# Fitting a minibinder to a GIY-YIG nuclease

The target is a GIY-YIG nuclease family protein from Alphaproteobacteria: MSGRDALRRAYKERKVESGVYAIRCETTGEVWVGATPDLSTRQNGIWFSLRVGSHREPSLQAAWNAHGADAFAFEAIEGVDLEGLDAFGRASRLKDRRGYWIGALGARGLN

The starting design is a 77-residue minibinder: SDIDLDDLYEEAVRSFGDPEEVFELLERYFRRRFRELREAGDFRELRRLIRKMRAMVRRHFLPRSPGHAERLLAAAA

Predicted structure:
Amino acid sequence: MSGRDALRRAYKERKVESGVYAIRCETTGEVWVGATPDLSTRQNGIWFSLRVGSHREPSLQAAWNAHGADAFAFEAIEGVDLEGLDAFGRASRLKDRRGYWIGALGARGLN
Amino acid sequence: SDIDLDDLYEEAVRSFGDPEEVFELLERYFRRRFRELREAGDFRELRRLIRKMRAMVRRHFLPRSPGHAERLLAAAA
């Protein structure tokens, strides 16, 4: 078994971290909160969408366009355990924890 | 300079596991770019982008998601 095969297998078998994240515009202090079953890839997807001008949340896209990428920070703020939940339960749990942090931080919500 | 639309599609697929999210991102991207080019009066680049978009749609959407392909092609009308 080659080192590439072992690396590929380890990558495929990695544990996925679920949770709630915040995006902050450091220039304005604005905060957006979302939740995701995979924190490890979420920032890259959001940053890609913002770079190409196509993020679905207009307020975040507008802030990005106005202040530039260097003004923005991504932070995972809560790990959420989804083990044992079906698809509805996973979605409900993530939505619940996102709602808590939206209120706690006075943030705007992200889907 | 010019965005390679196959690279755009491939990065969108890597960024989103859901084909609907890929379609929605690309639809927003093209509608914005078409609007910008029309408003700037850059009709040469508008036609070039439409041609490139149609080629990308035929390559990546038509075989797998004909409904999405049809909707993206309609955005150029």
């Amino acid at each position: 078994m080659s080192g590439r095969d072992a690396l590929r297998r380890a990558y495929k078998e990695r544990k996925v971290e679920s949770g709630v994240y915040a995006i902050r515009c450091e220039t304005t202090g604005e905060v957006w909160v979302g939740a995701t079953p995979d924190l490890s890839t979420r920032q890259n997807g959001i940053w890609f969408s913002l770079r190409v001008g196509s993020h679905r949340e207009p307020s975040l896209q507008a802030a990005w366009n106005a202040h530039g990428a260097d003004a923005f920070a991504f932070e995972a703020i809560e790990g959420v355990d989804l083990e044992g939940l079906d698809a509805f339960g996973r979605a409900s749990r993530l939505k619940d924890r996102r709602g808590y942090w939206i209120g706690a931080l006075g943030a705007r919500g992200l889907n | 300079s010019d965005i390679d639309l196959d690279d755009l599609y491939e990065e969108a697929v890597r960024s989103f596991g859901d084909p609907e999210e890929v379609f929605e991102l690309l639809e927003r991207y093209f509608r914005r770019r078409f609007r910008e080019l029309r408003e700037a009066g850059d009709f040469r680049e508008l036609r070039r982008l439409i041609r490139k978009m149609r080629a990308m749609v035929r390559r990546h959407f038509l075989p797998r998601s004909p409904g999405h392909a049809e909707r993206l092609l309609a955005a150029a009308a």

The site on the target combines a helical stretch (N44, G45, F48, S49 and V52) with a loop (G53 to R56). The binder faces it with helices 1 and 2.

Each trial makes one mutation in the best binder so far, called the reference. All structures and binding effects here are computed, and confirming them would take experiments.

## Helix 2 beside the target loop

Binder E21, on helix 2, only grazes target R56. In which direction does E to Y at position 21 push binding?

Prediction: Sharply downward. The variant cannot be placed reliably on the target. Losing a negative charge near R56 may matter, though so faint a contact explains little.

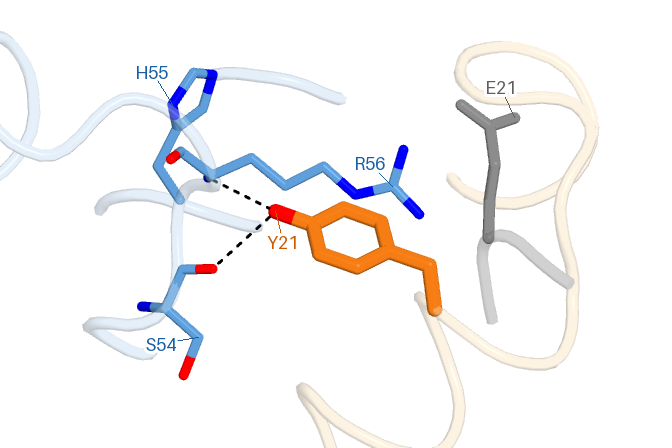
E to Y at position 21, with the old side chain gray, the new one orange, and target S54, H55 and R56 blue. In every panel, a dashed line is a polar contact in that particular model; a bond that most other predictions lack is treated as absent in the text.

Binder R28 hydrogen-bonds to the backbone of target S54 and rests against S54 and R56. Does R to V at position 28 damage binding?

Prediction: It does; binding suffers. No dependable bound arrangement emerges, perhaps because valine is short and its side chain cannot donate that hydrogen bond.

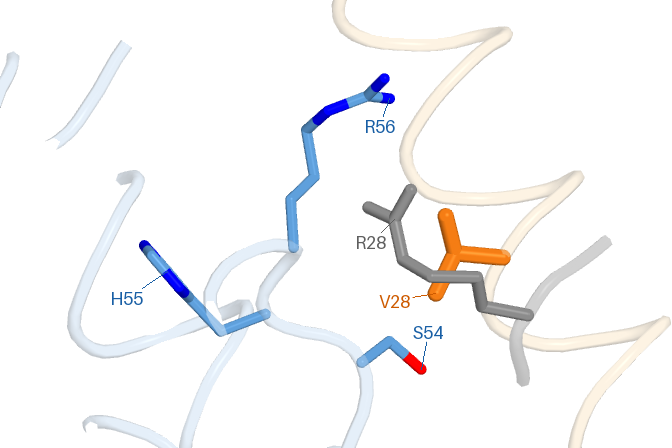
R to V at position 28, with target S54, H55 and R56.

## Helix 1 against target F48

Binder A12 sits against target F48. Can you tell whether A to W at position 12 harms the interface?

Prediction: Yes, binding likely suffers. The binder's placement becomes uncertain, suggesting too little room for tryptophan's rings.

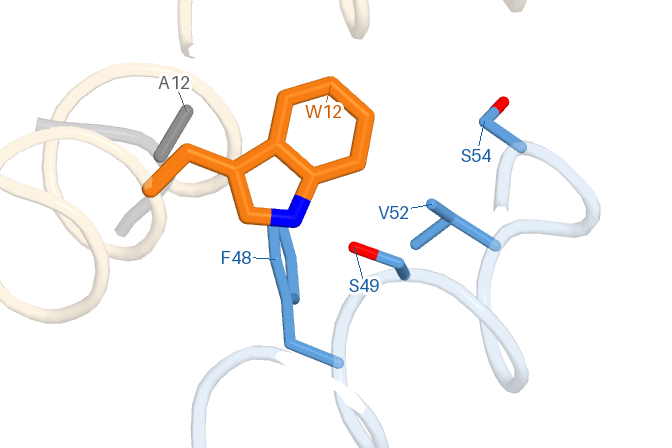
A to W at position 12, laid onto the reference's pose, with target F48, S49, V52 and S54.

Binder S15 just brushes target G45 and F48. What is the net effect of S to V at position 15?

Prediction: A large gain in binding, and this variant becomes the reference. V15 settles against F48, whose aromatic ring probably favors valine's methyl groups over serine's polar hydroxyl.

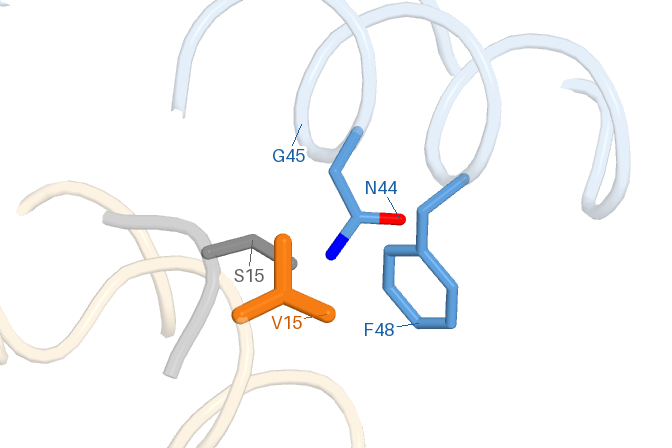
S to V at position 15, with target N44, G45 and F48.

## The loop's edge and helix 3

The backbone of binder Y29 hydrogen-bonds to target S54. Which way does Y to L at position 29 move binding?

Prediction: Downward. L29 keeps the bond and contacts target V52 and S54, while binder L25 adds a backbone hydrogen bond to S54. These added contacts leave the loss unexplained.

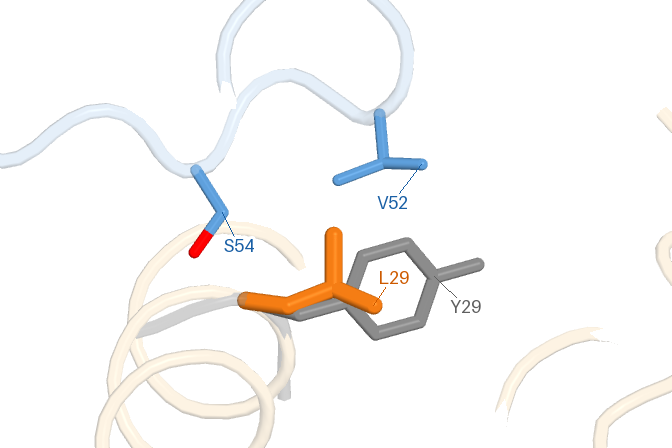
Y to L at position 29, with target V52 and S54.

Binder E45, on helix 3, has no lasting contact with the target. Does E to R at position 45 hurt binding?

Prediction: It doesn't; binding stays about level, and the reference is unchanged. Arginine doesn't engage the target either, which probably explains why the charge reversal is tolerated.

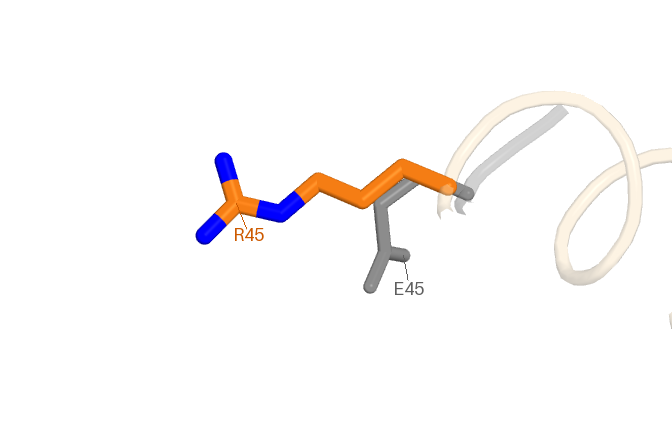
E to R at position 45, with no target residue close enough to draw.

## Between target F48 and R56

Binder A12 still lies against target F48. Would you expect A to F at position 12 to damage the interface?

Prediction: Yes, binding likely suffers badly. There is no convincing model of the complex. Pairing two aromatic rings can be favorable, but this spot seems too cramped.

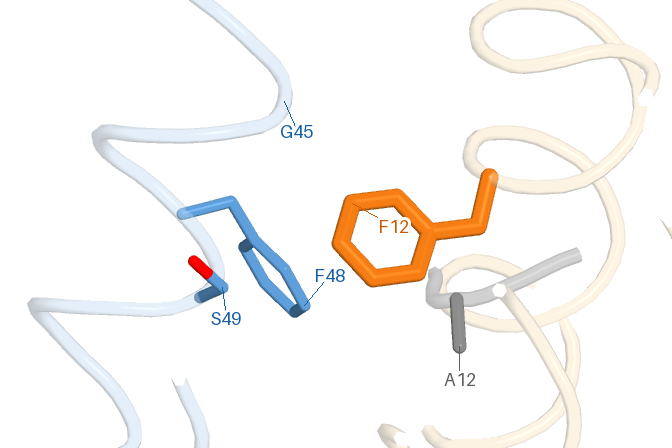
A to F at position 12, with target G45, F48 and S49.

Binder R28 hydrogen-bonds to the target's S54 backbone and leans on target R56, bringing two positive charges close. What is the net effect of R to M at position 28?

Prediction: A loss in binding. M28 touches S54 and R56, binder E21 gains a salt bridge to target R42, and binder L8 loses contact with target V52. The missing hydrogen bond may outweigh any relief from charge repulsion.

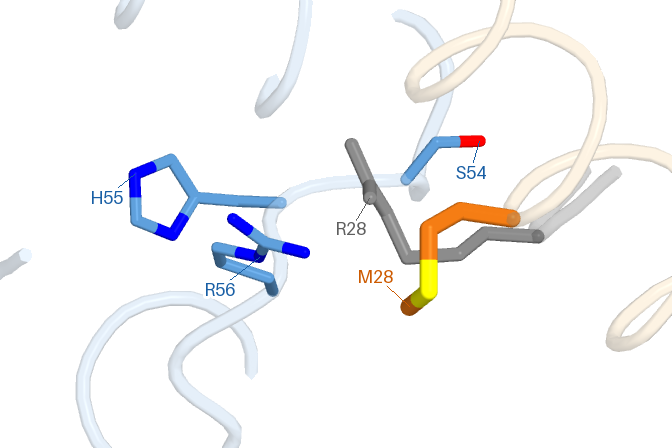
R to M at position 28, with target S54, H55 and R56.

Binder L25, on helix 2, nestles among target F48, S49, V52 and S54. In which direction does L to A at position 25 push binding?

Prediction: Steeply downward. A25 only skims F48 and S54, probably leaving a hollow. New contacts from binder V15 to target N44 and binder Y29 to target V52 don't compensate.

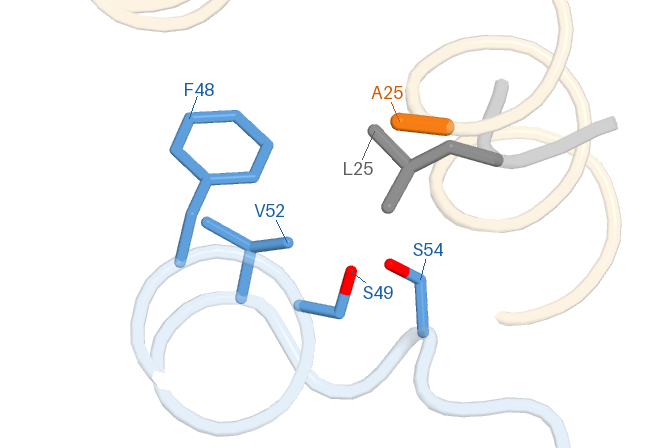
L to A at position 25, with target F48, S49, V52 and S54.

Binder R28 holds the target loop at the S54 backbone and R56. Does R to P at position 28 damage binding?

Prediction: It does, severely. No trustworthy placement is found. Proline removes arginine's hydrogen bond and, lacking a backbone NH, probably distorts helix 2 as well.

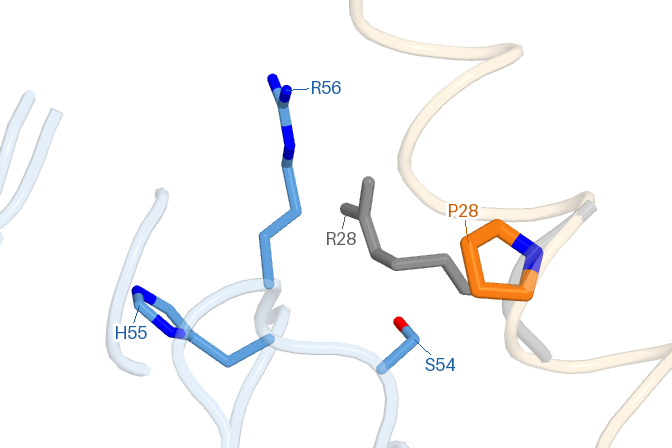
R to P at position 28, with target S54, H55 and R56.

Binder L25 spans target F48, S49, V52 and S54. Can you tell whether L to T at position 25 harms the interface?

Prediction: Yes, binding likely weakens. T25 retains only F48, although binder V15 and Y29 again pick up target N44 and V52, respectively. Smaller and more polar than leucine, threonine seems to fill the space only partly.

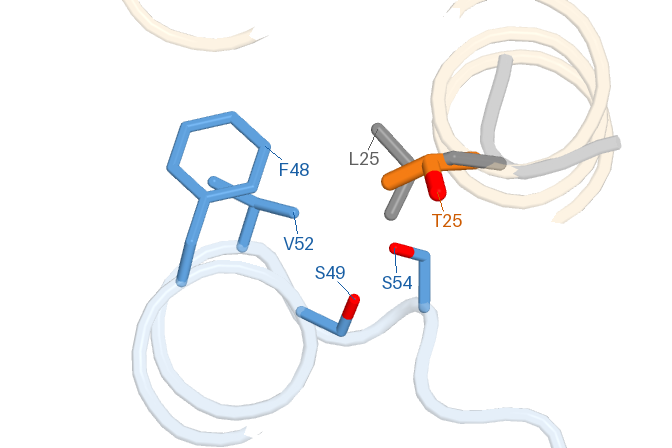
L to T at position 25, with target F48, S49, V52 and S54.

## Beyond the contact surface

Binder A75, on helix 4, makes no regular contact with the target. What is the net effect of A to I at position 75?

Prediction: A gain in binding, so I75 joins V15 in the reference. Isoleucine also stays off the target, so contacts don't explain the gain. It might help the binder's own packing.

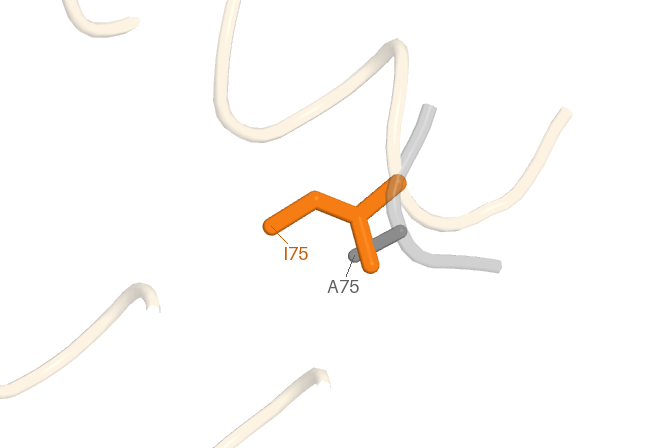
A to I at position 75, with no target residue near enough to show.

Binder L5, early in helix 1, has no persistent partner on the target. Which way does L to P at position 5 move binding?

Prediction: Upward, and the mutation is carried forward. P5 finds no partner either, but binder Y29 now meets target V52. Proline is often tolerated at the start of a helix and may subtly adjust the binder's fit.

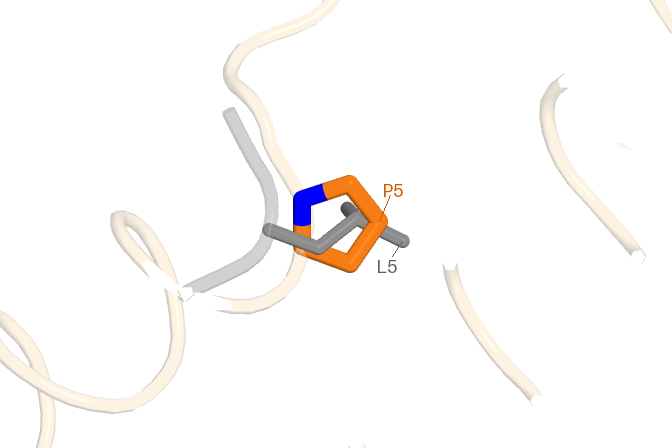
L to P at position 5, with no target residue within drawing range.

Binder G67, on helix 4, also lacks a consistent target contact. Does G to E at position 67 hurt binding?

Prediction: It doesn't; binding is roughly stable, and the reference keeps glycine. E67 remains outside the interface, where its charge presumably matters little.

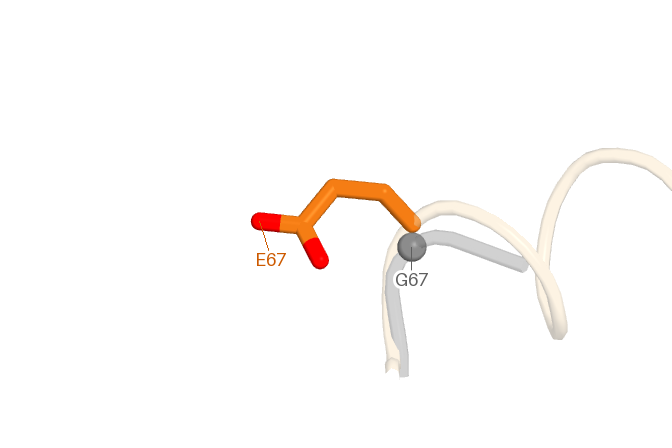
G to E at position 67, with no target residue close enough to appear.

## Along the target helix

In the current reference, binder L25 contacts target F48, S49 and V52. Would you expect L to V at position 25 to damage the interface?

Prediction: Yes, binding likely suffers. V25 keeps F48 and S49, but both it and binder L8 lose V52. Target S54 gains contact with binder R28 and a hydrogen bond to binder Y29's backbone. Valine is nonpolar too, so leucine's longer reach seems to count.

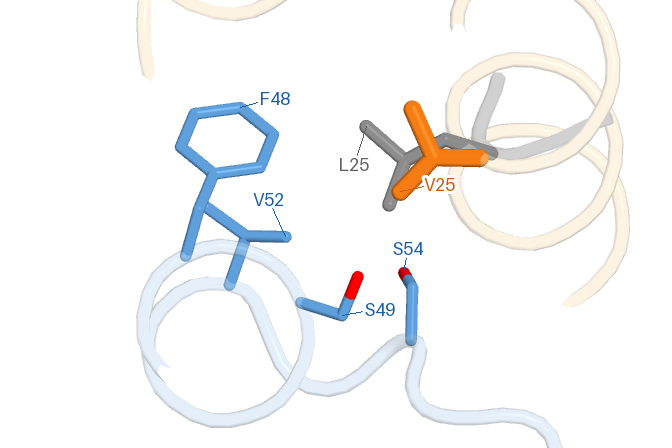
L to V at position 25, with target F48, S49, V52 and S54.

Binder A12 is tucked against target F48. What is the net effect of A to Y at position 12?

Prediction: A large loss in binding. As with tryptophan and phenylalanine, the complex cannot be modelled with confidence, again suggesting crowding.

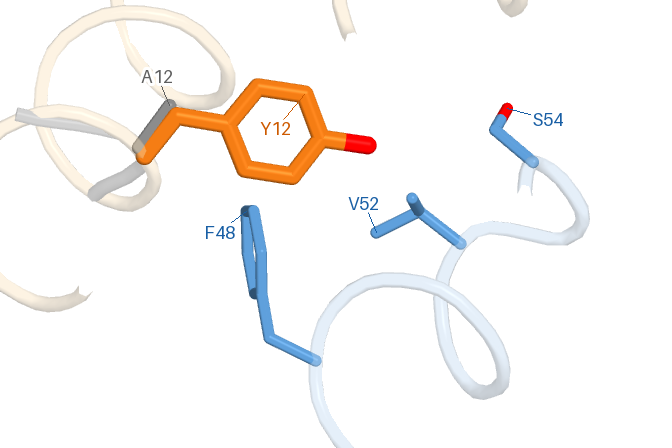
A to Y at position 12, laid onto the reference's pose, with target F48, V52 and S54.

Binder V15 now touches target N44 and F48. In which direction does V to I at position 15 push binding?

Prediction: Nowhere much, so the reference keeps valine. I15 holds F48 but not N44, and binder L25 loses target V52. Either branched, nonpolar side chain appears to cover F48 adequately.

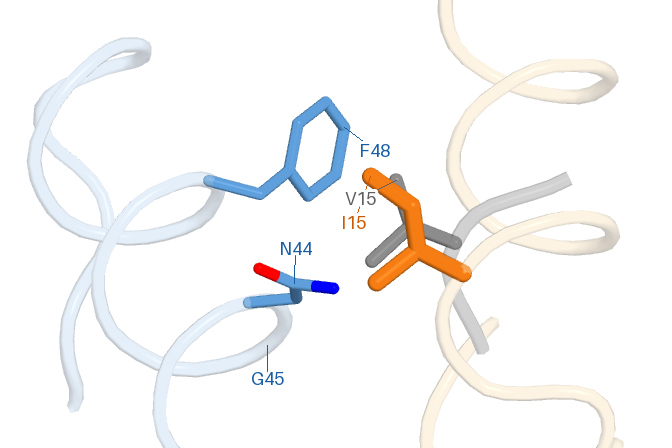
V to I at position 15, with target N44, G45 and F48.

Binder E11, on helix 1, lies along target F48. Does E to V at position 11 damage binding?

Prediction: It does; binding falls sharply. The variant has no clear bound position. Valine may lack the reach or suit the helix poorly. Charge could matter too, though E11's salt bridge to target R51 in the starting design isn't seen in this reference.

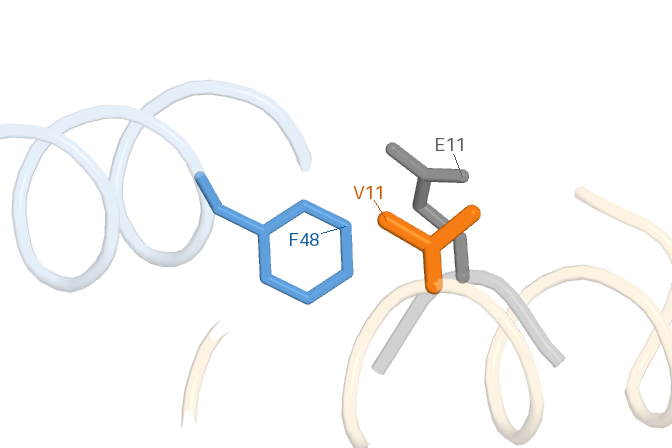
E to V at position 11, with target F48.

## The interface as a whole

The best design combines S to V at position 15, A to I at position 75 and L to P at position 5, and is predicted to bind far better than the start.

Its sequence is: SDIDPDDLYEEAVRVFGDPEEVFELLERYFRRRFRELREAGDFRELRRLIRKMRAMVRRHFLPRSPGHAERLLAIAA

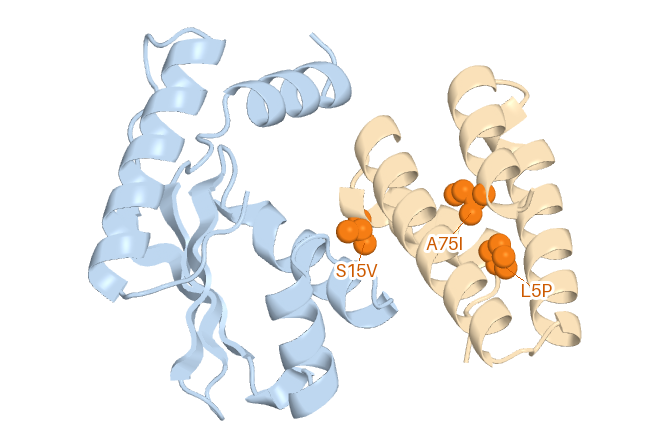
The final complex, with the target pale blue, the binder pale orange and side chains that differ from the start as orange spheres.

The predictions favor a snug fit around target F48, which binder E11, A12, V15, F16 and L25 surround in the confidently modelled final interface. Position 15 prefers nonpolar valine or isoleucine. Position 25 does best with leucine, as every shorter replacement tried loses ground. Position 12 favors small alanine over aromatic rings, and position 11 favors glutamate over valine.

At the target loop, the models favor long, charged side chains. Binder R28 hydrogen-bonds to the S54 backbone and outperforms valine, methionine and especially proline, while binder E21 fares far better than tyrosine. Binder R32 bonds to the backbones of target V52 and G53, and binder E24 pairs with target R56, though neither is varied here. Nearby, binder Y29 rests on target V52 and is preferred to leucine.

Outside the interface, the predictions favor binder P5 and I75 for reasons that remain unclear. Within it, they argue most consistently against crowding position 12, shortening position 25 or giving up the arginine at position 28.